Designing a nanobody against a DUF1566 domain-containing protein

How can a binder cover a surface that mixes aromatic rings and aliphatic side chains with charged groups and backbone polar atoms? Burying the nonpolar parts is generally favourable, while each polar group taken out of water needs a new partner. That is the problem posed by this site on a DUF1566 domain-containing protein from Gammaproteobacteria. The structures and binding effects described here, however reasonable, are computed and not measured.

Target sequence: MKYIITTLILFTNFTLAQQICTTEAEIPSTTPDSRFTDNGDGTISDNGTGLMWQKCQLGLSGSSCNIGSATDHTWQQALDEAEQSSIAGYNDWRLPNHKELLSIVEHRCYNPSINTTYFPNTSNWLFWSSSSDAYYPNSTWYVIFDGGFSYSNLRSYYRHVRLVRFGQ

Starting nanobody (VHH) sequence: QVQLQESGGGLVQAGGSLRLSCAASGYTSFIVLYGWYRQAPGKEREFVAAIDWVGITYYADSVKGRFTISRDNAKNTVYLQMNSLKPEDTAVYYCAALSFLGGLKIYWGQGTQVTVSS

The predicted pose of the binder on its target:
């Protein structure tokens, strides 16, 4: 099921997302803090997967990712941004594949469904992966960080972006 | 509504194996995570294992390497393969499902007894 409408439309453009996390049943975090290291240079190491992420989604910067505005990209533009990025002096940033992007979904939380300690100020919105939909060849998978579901749609649509690299 | 029904519990000797099953029915399309929990007499319920809707698995340290969670999406069924069982694994095992539909909600099964004799 595709999320089309956010509650923010109903509240006169308040853009502050308030993450909601369940404490019922003591389901452990799927992205526990112990998995990540904040490198202090705009990157986050994921010790569970060996990946390194940009701390802030594209368009945001600062130690709390509170400078700037999240930016929209077609799939081709997202690939171009990855090629051009030099955050922390690395030149091998890329768009995450679908499984990589799903690996940072926090299933105990929504709005957004991510660990906001390590990925602060993340939009509860649609994020591109590099994974093409094998059934619909003009479509590419994305993850909806409101609840962590996936869907595919046309590459000409605009989505948000978080970049990744191998952390070796 | 989601209903969960566990099966496969029983009595087994230490070092043995059991496989638990959890059949899910109802509105299962919105389940983001299935989990297994256990509760021994006089103790709090504790997490055992979980599997998300894409197949990523999570384990408590006490069972890592001995227990394996898996799922069969066609049957809406989640399994817990328990190997190298120890007396301290004795508990009622509960299946849980975390659903996201406008909010997060957890559903519980009724539990199945596992008893490991020394």
């Amino acid at each position: 099921m595709k999320y089309i409408i956010t509650t923010l439309i109903l509240f006169t453009n308040f853009t502050l997302a308030q993450q909601i996390c369940t404490t019922e049943a003591e389901i452990p975090s799927t992205t526990p803090d112990s998995r990540f290291t904040d490198n202090g240079d705009g990157t986050i190491s994921d010790n569970g997967t060996g990946l390194m992420w940009q701390k802030c989604q594209l368009g945001l910067s600062g130690s709390s990712c509170n400078i700037g505005s999240a930016t929209d990209h077609t799939w081709q533009q997202a690939l171009d941004e990855a090629e051009q990025s030099s955050i922390a002096g690395y030149n091998d940033w890329r768009l995450p594949n679908h499984k990589e992007l799903l690996s940072i979904v926090e299933h105990r939380c929504y709005n957004p469904s991510i660990n906001t300690t390590y990925f602060p100020n993340t939009s509860n919105w649609l994020f591109w992966s590099s994974s093409s939909d094998a059934y619909y060849p003009n479509s590419t998978w994305y993850v909806i960080f409101d609840g962590g579901f996936s869907y595919s749609n046309l590459r000409s649509y605009y989505r948000h972006v978080r970049l990744v690299r191998f952390g070796q | 509504q989601v209903q969960l029904q566990e099966s496969g519990g029983g009595l087994v000797q230490a070092g043995g194996s059991l496989r638990l099953s959890c059949a899910a029915s109802g509105y299962t399309s919105f389940i983001v995570l299935y989990g297994w929990y256990r509760q021994a007499p006089g103790k709090e319920r504790e997490f055992v294992a979980a599997i998300d809707w894409v197949g990523i698995t999570y384990y408590a340290d006490s069972v890592k390497g001995r227990f394996t969670i898996s799922r069969d999406n066609a049957k809406n069924t989640v399994y817990l393969q328990m190997n190298s069982l120890k007396p301290e694994d004795t508990a009622v095992y509960y299946c849980a499902a975390l659903s996201f539909l406008g909010g997060l909600k957890i559903y519980w099964g009724q539990g199945t007894q596992v008893t490991v004799s020394s």

Numbering runs sequentially along each chain and follows no antibody scheme. Every swap is made in the binder, either in its framework or in one of its three binding loops, CDR1 to CDR3. Each trial builds on the running best, initially the starting design, and is compared with it.

Trial 1. Which direction does the predicted affinity move with p.Phe30Trp/p.Tyr58Glu? Result: Downward. In the running best, Phe30 in CDR1 grazes target Phe149, and Tyr58 in CDR2 rests against target Thr30. The variant has no reliably modelled pose, so its contacts are unknown, and neither swap can be blamed alone.

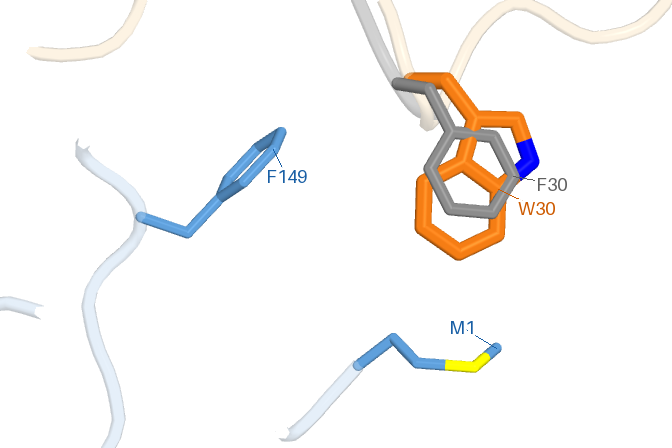
The p.Phe30Trp swap overlaid on the earlier pose, with the old side chain gray, the new one orange, and target Met1 and Phe149 blue. Each close-up shows one of several predicted models, with close polar atoms joined by dashes; only those that persist from model to model count as bonds in the text.

Trial 2. How is the computed favourability of binding affected by p.Phe100Ile? Result: It goes down. Phe100 in CDR3 lies against target Tyr110, Asp146, Gly147 and Phe149. The isoleucine variant cannot be placed with confidence, but the loss suggests that nonpolar character alone does not replace a broad, flat ring here.

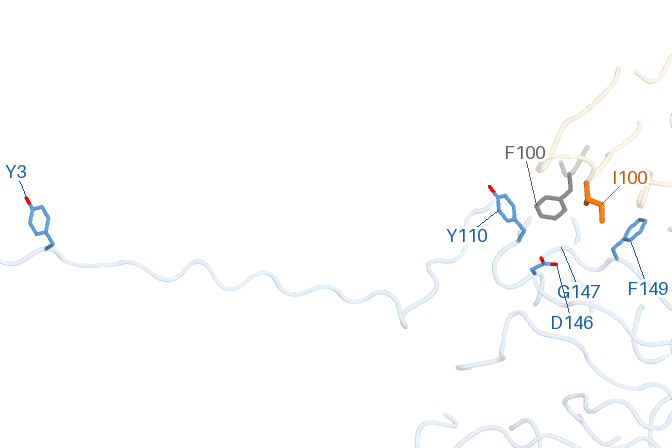
The p.Phe100Ile swap, with target Tyr110, Asp146, Gly147 and Phe149.

Trial 3. Will p.Phe100Tyr let the binder engage the target more strongly? Result: No, less strongly, by prediction. Tyrosine keeps the ring that meets the target around Asp146 and Gly147 and adds a hydroxyl. No dependable pose emerges, so contacts cannot explain why this design tolerates it poorly.

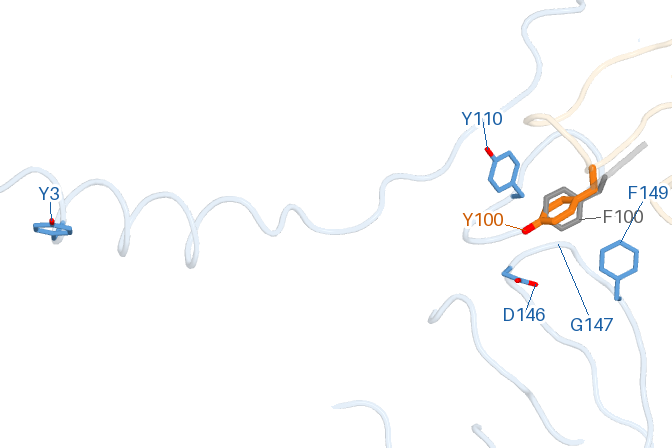
The p.Phe100Tyr swap, with target Tyr110, Asp146, Gly147 and Phe149.

Trial 4. Would the binder be expected to bind better or worse after p.Phe30Trp/p.Val54Ala? Result: Worse, apparently. One swap enlarges the ring beside target Phe149, and the other trims a CDR2 side chain that touches target Leu102. Crowding or lost packing could be responsible, but the new pose is uncertain and the two effects are not separated.

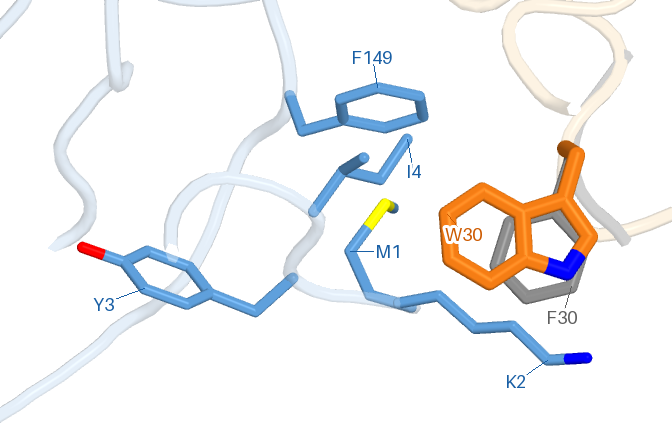
The p.Phe30Trp swap, with target Phe149 and Met1 through Ile4.

Trial 5. Would p.Ser29Phe strengthen how the binder grips the target? Result: Yes, it greatly strengthens predicted binding. Ser29 in CDR1 hardly reaches target Phe149, whereas phenylalanine lies against both Phe149 and Tyr151, plausibly burying aromatic surface that serine leaves exposed. Binder Leu33, Trp53 and Val54 also gain contacts with target His107, Trp141 and His98, respectively. Binder Asp52 loses its hydrogen bond and packing with target His107, and framework Tyr37 parts from target Glu26. The swap is carried forward.

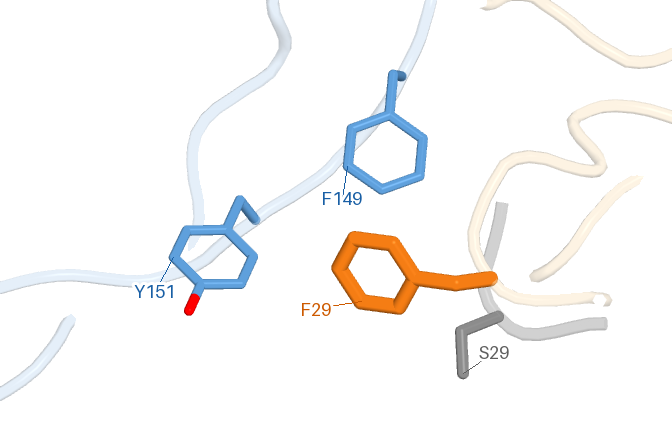
The p.Ser29Phe swap beside target Phe149 and Tyr151, with the old binder overlaid on the new pose.

Trial 6. Which way does the modelled affinity move with p.Phe30Lys? Result: Sharply downward. Phe30 now packs against target Phe149, and lysine trades that for a hydrogen bond to target Tyr151. Binder Phe29 also loses Phe149, and Val54 loses target His98, although binder Tyr37 and Phe100 gain contacts. The new bond seems a poor substitute for CDR1's aromatic cover.

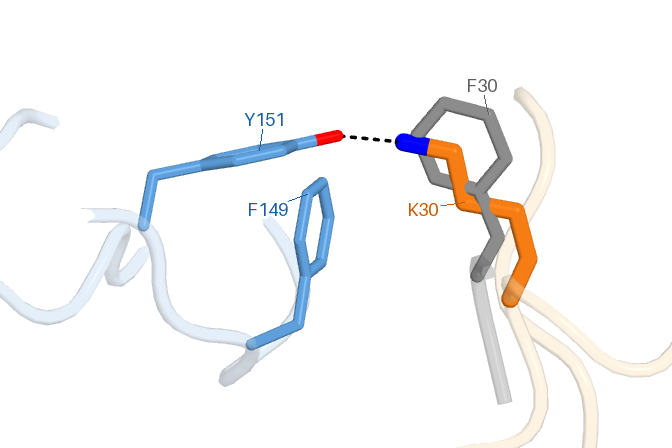
The p.Phe30Lys swap, with target Phe149 and Tyr151.

Trial 7. How does p.Leu98Met affect the predicted favourability of binding? Result: It goes down. Leu98 in CDR3 touches target Ile27 and His107, while methionine keeps only Ile27, and binder Leu104 loses target Arg108. Branched leucine may shape this part of the loop better than a more flexible chain does.

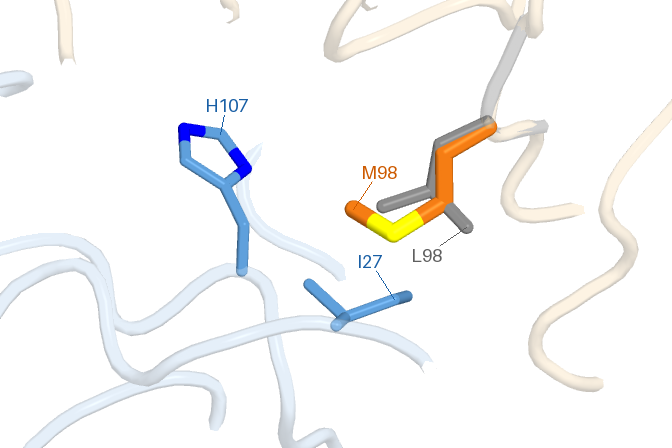
The p.Leu98Met swap, with target Ile27 and His107.

Trial 8. Will p.Phe100Tyr let the present running best engage the target more strongly? Result: Yes, more strongly, in the prediction. Here Phe100 contacts target Tyr110, Asp146 and Gly147. Tyrosine exchanges Tyr110 for Phe149 and forms a hydrogen bond to Asp146, which probably rewards the added polarity. The same swap fails in trial 3, where the only difference is serine at binder position 29, so its value depends on context. Tyr100 is carried forward with Phe29.

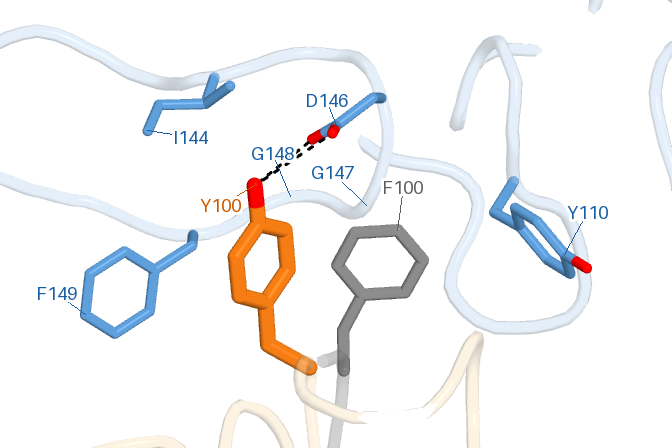
The p.Phe100Tyr swap, with target Tyr110, Ile144 and Asp146 through Phe149.

Trial 9. Would predicted binding be better or worse after p.Leu98Met/p.Tyr100His? Result: Much worse. Met98 again loses target His107. His100 forms hydrogen bonds to the backbone of target His107 and Gly147 but gives up Asp146 and Phe149, while binder Trp53 loses target His98. The smaller ring may span this patch poorly, though methionine is unfavourable by itself in trial 7 and may share the blame.

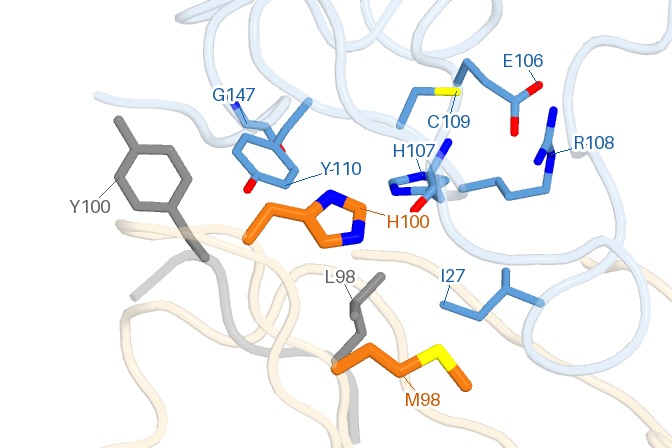
The p.Leu98Met/p.Tyr100His swaps, with target Ile27, His107, Tyr110 and Gly147.

Trial 10. Would p.Asp52Asn tighten the binder's grip? Result: No, it greatly weakens the modelled grip. Asp52 in CDR2 only brushes target Leu102 and His107, and the variant has no trustworthy pose. Such faint contacts do not explain the loss. Because asparagine is similar in size but neutral, the charge or a role in shaping the loop may matter.

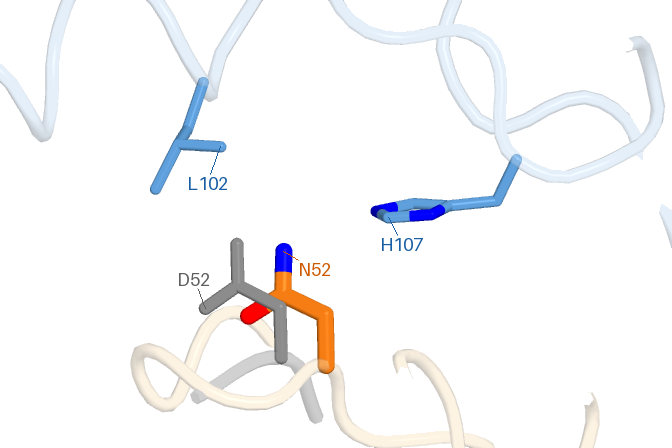
The p.Asp52Asn swap, with target Leu102 and His107.

Trial 11. In predicted binding, is p.Val32Lys an improvement or a regression over the running best? Result: A large regression. Val32 in CDR1 sits against target His107 and Phe149. Lysine leaves Phe149 and forms hydrogen bonds to target Ser113 and the backbone of His107, Cys109 and Gly147. Binder Asp52 and Trp53 gain hydrogen bonds too. However, binder Phe29 and Phe30 both lose target Phe149, and Phe29 also loses Tyr151. The polar gains apparently cannot repay the lost aromatic packing and the cost of taking a charge out of water.

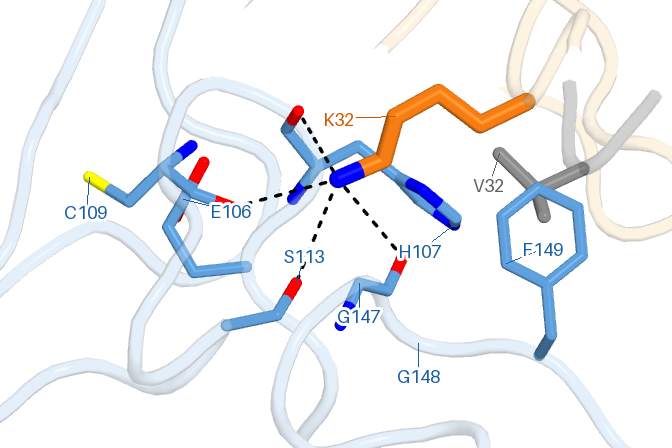
The p.Val32Lys swap, with target His107, Cys109, Ser113, Gly147 and Phe149.

Trial 12. Which direction does the computed affinity take with p.Leu98Lys/p.Leu104Pro? Result: Steeply downward. In CDR3, Leu98 meets target Ile27 and His107, and Leu104 meets target Arg108, Cys109 and Tyr110. Lysine brings charge to a nonpolar contact, while proline restricts the backbone. Either could do harm, and the variant's placement is too uncertain to tell which.

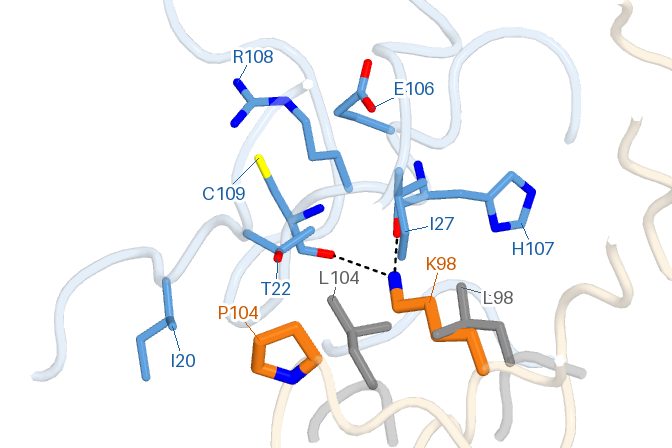
The p.Leu98Lys/p.Leu104Pro swaps, with target Ile27, His107, Arg108 and Cys109.

Trial 13. How is the expected favourability of binding affected by p.Phe30Asn? Result: It falls a long way. Both side chains touch target Phe149, so the contact pattern does not explain the drop. Taken with trial 6, it suggests that a polar side chain cannot stand in for this phenyl ring.

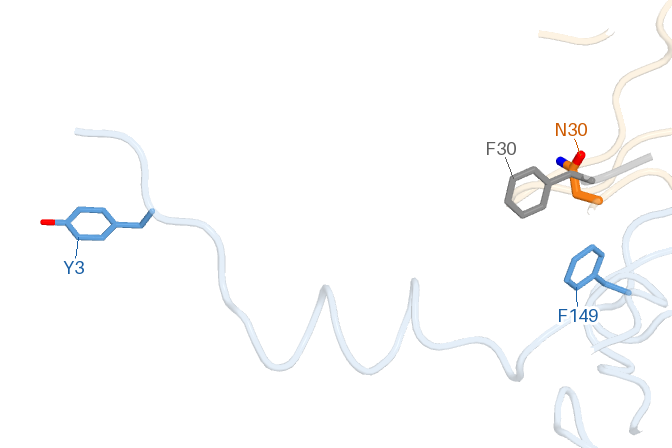
The p.Phe30Asn swap, with target Tyr3 and Phe149.

Trial 14. Will p.Trp53His/p.Leu98Trp let the binder hold the target more strongly? Result: No, far less strongly, as modelled. Trp53 in CDR2 lies against target His98, Trp141 and Ser150, and binder Leu98 against target Ile27 and His107. The first side chain shrinks and becomes more polar, while the second grows much bulkier. With no credible pose, the damage cannot be assigned to either.

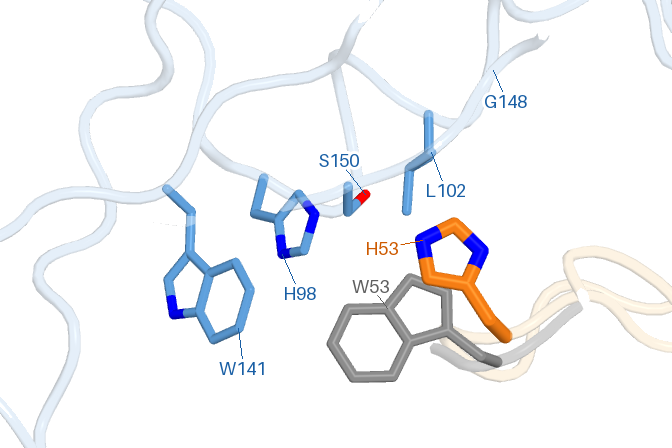
The p.Trp53His swap overlaid on the earlier pose, with target His98, Leu102, Trp141 and Ser150.

Trial 15. Would the binder be predicted to bind better or worse after p.Trp53Ile/p.Ile106Tyr? Result: Better. Position 53 leaves target His98, Trp141 and Ser150 for Leu102, a helix residue whose aliphatic side chain suits isoleucine. In CDR3, Tyr106 only skims target Glu26 and Ile27, where Ile106 makes fuller contact. Framework Phe47 gains target Ile27, while binder Leu98 loses Ile27 and His107. The Leu102 contact may explain the gain, but neither swap is tested alone. Both are carried forward.

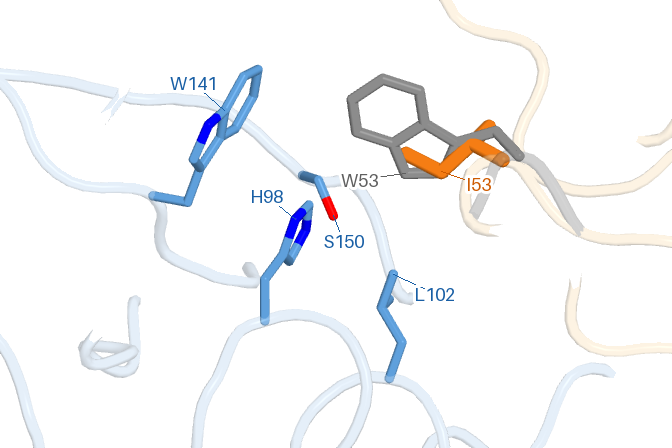
The p.Trp53Ile swap, with target His98, Leu102, Trp141 and Ser150.

Trial 16. Would p.Leu33Gly strengthen the binder's grip? Result: No, the predicted grip is much weaker. Leu33 in CDR1 leans on target His107. Glycine removes that side chain and loosens the backbone, either of which could account for the loss, although the variant gives no reliable pose to check.

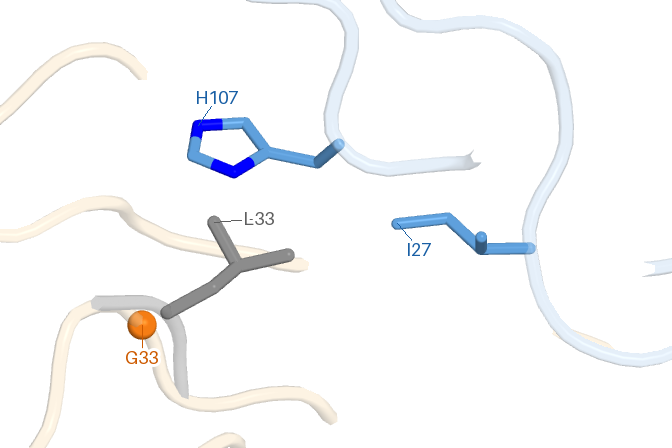
The p.Leu33Gly swap overlaid on the earlier pose, with target Ile27 and His107.

The overall best design comes from trial 15 and carries p.Ser29Phe/p.Trp53Ile/p.Phe100Tyr/p.Ile106Tyr. It is predicted to bind far better than the start, and its interface is modelled with confidence.

Final sequence: QVQLQESGGGLVQAGGSLRLSCAASGYTFFIVLYGWYRQAPGKEREFVAAIDIVGITYYADSVKGRFTISRDNAKNTVYLQMNSLKPEDTAVYYCAALSYLGGLKYYWGQGTQVTVSS

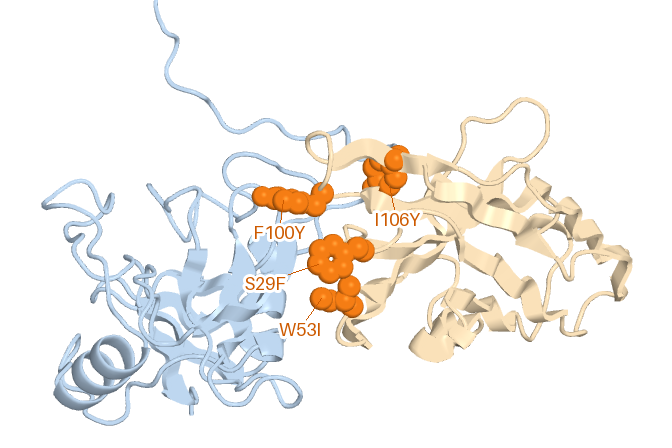
The whole final complex, with the target pale blue, the binder pale orange and the side chains that differ from the start as orange spheres.

What does this target want from a binder? The predictions favour nonpolar cover for its rings. Binder Phe29 lies on target Phe149 and Tyr151, Phe30 and Val32 add to the cover on Phe149, and Val32 and Leu33 meet target His107. With Phe29 present, binder position 100 does best with tyrosine, which combines ring packing with a hydrogen bond to target Asp146.

In the favoured design, aliphatic Ile53, Val54 and Ile56 of CDR2 gather on target Leu102. Binder Tyr37, Phe47 and Tyr58 line the target loop from Glu26 to Thr30, and binder Leu104 meets target Tyr110 and Gly147. The predictions also favour keeping binder Asp52 and Leu98, despite their lack of substantial contact in the final model.

They argue against polar side chains at binder position 30, lysine at 32, glycine at 33 and, more generally, gaining hydrogen bonds at the expense of packing around target Phe149.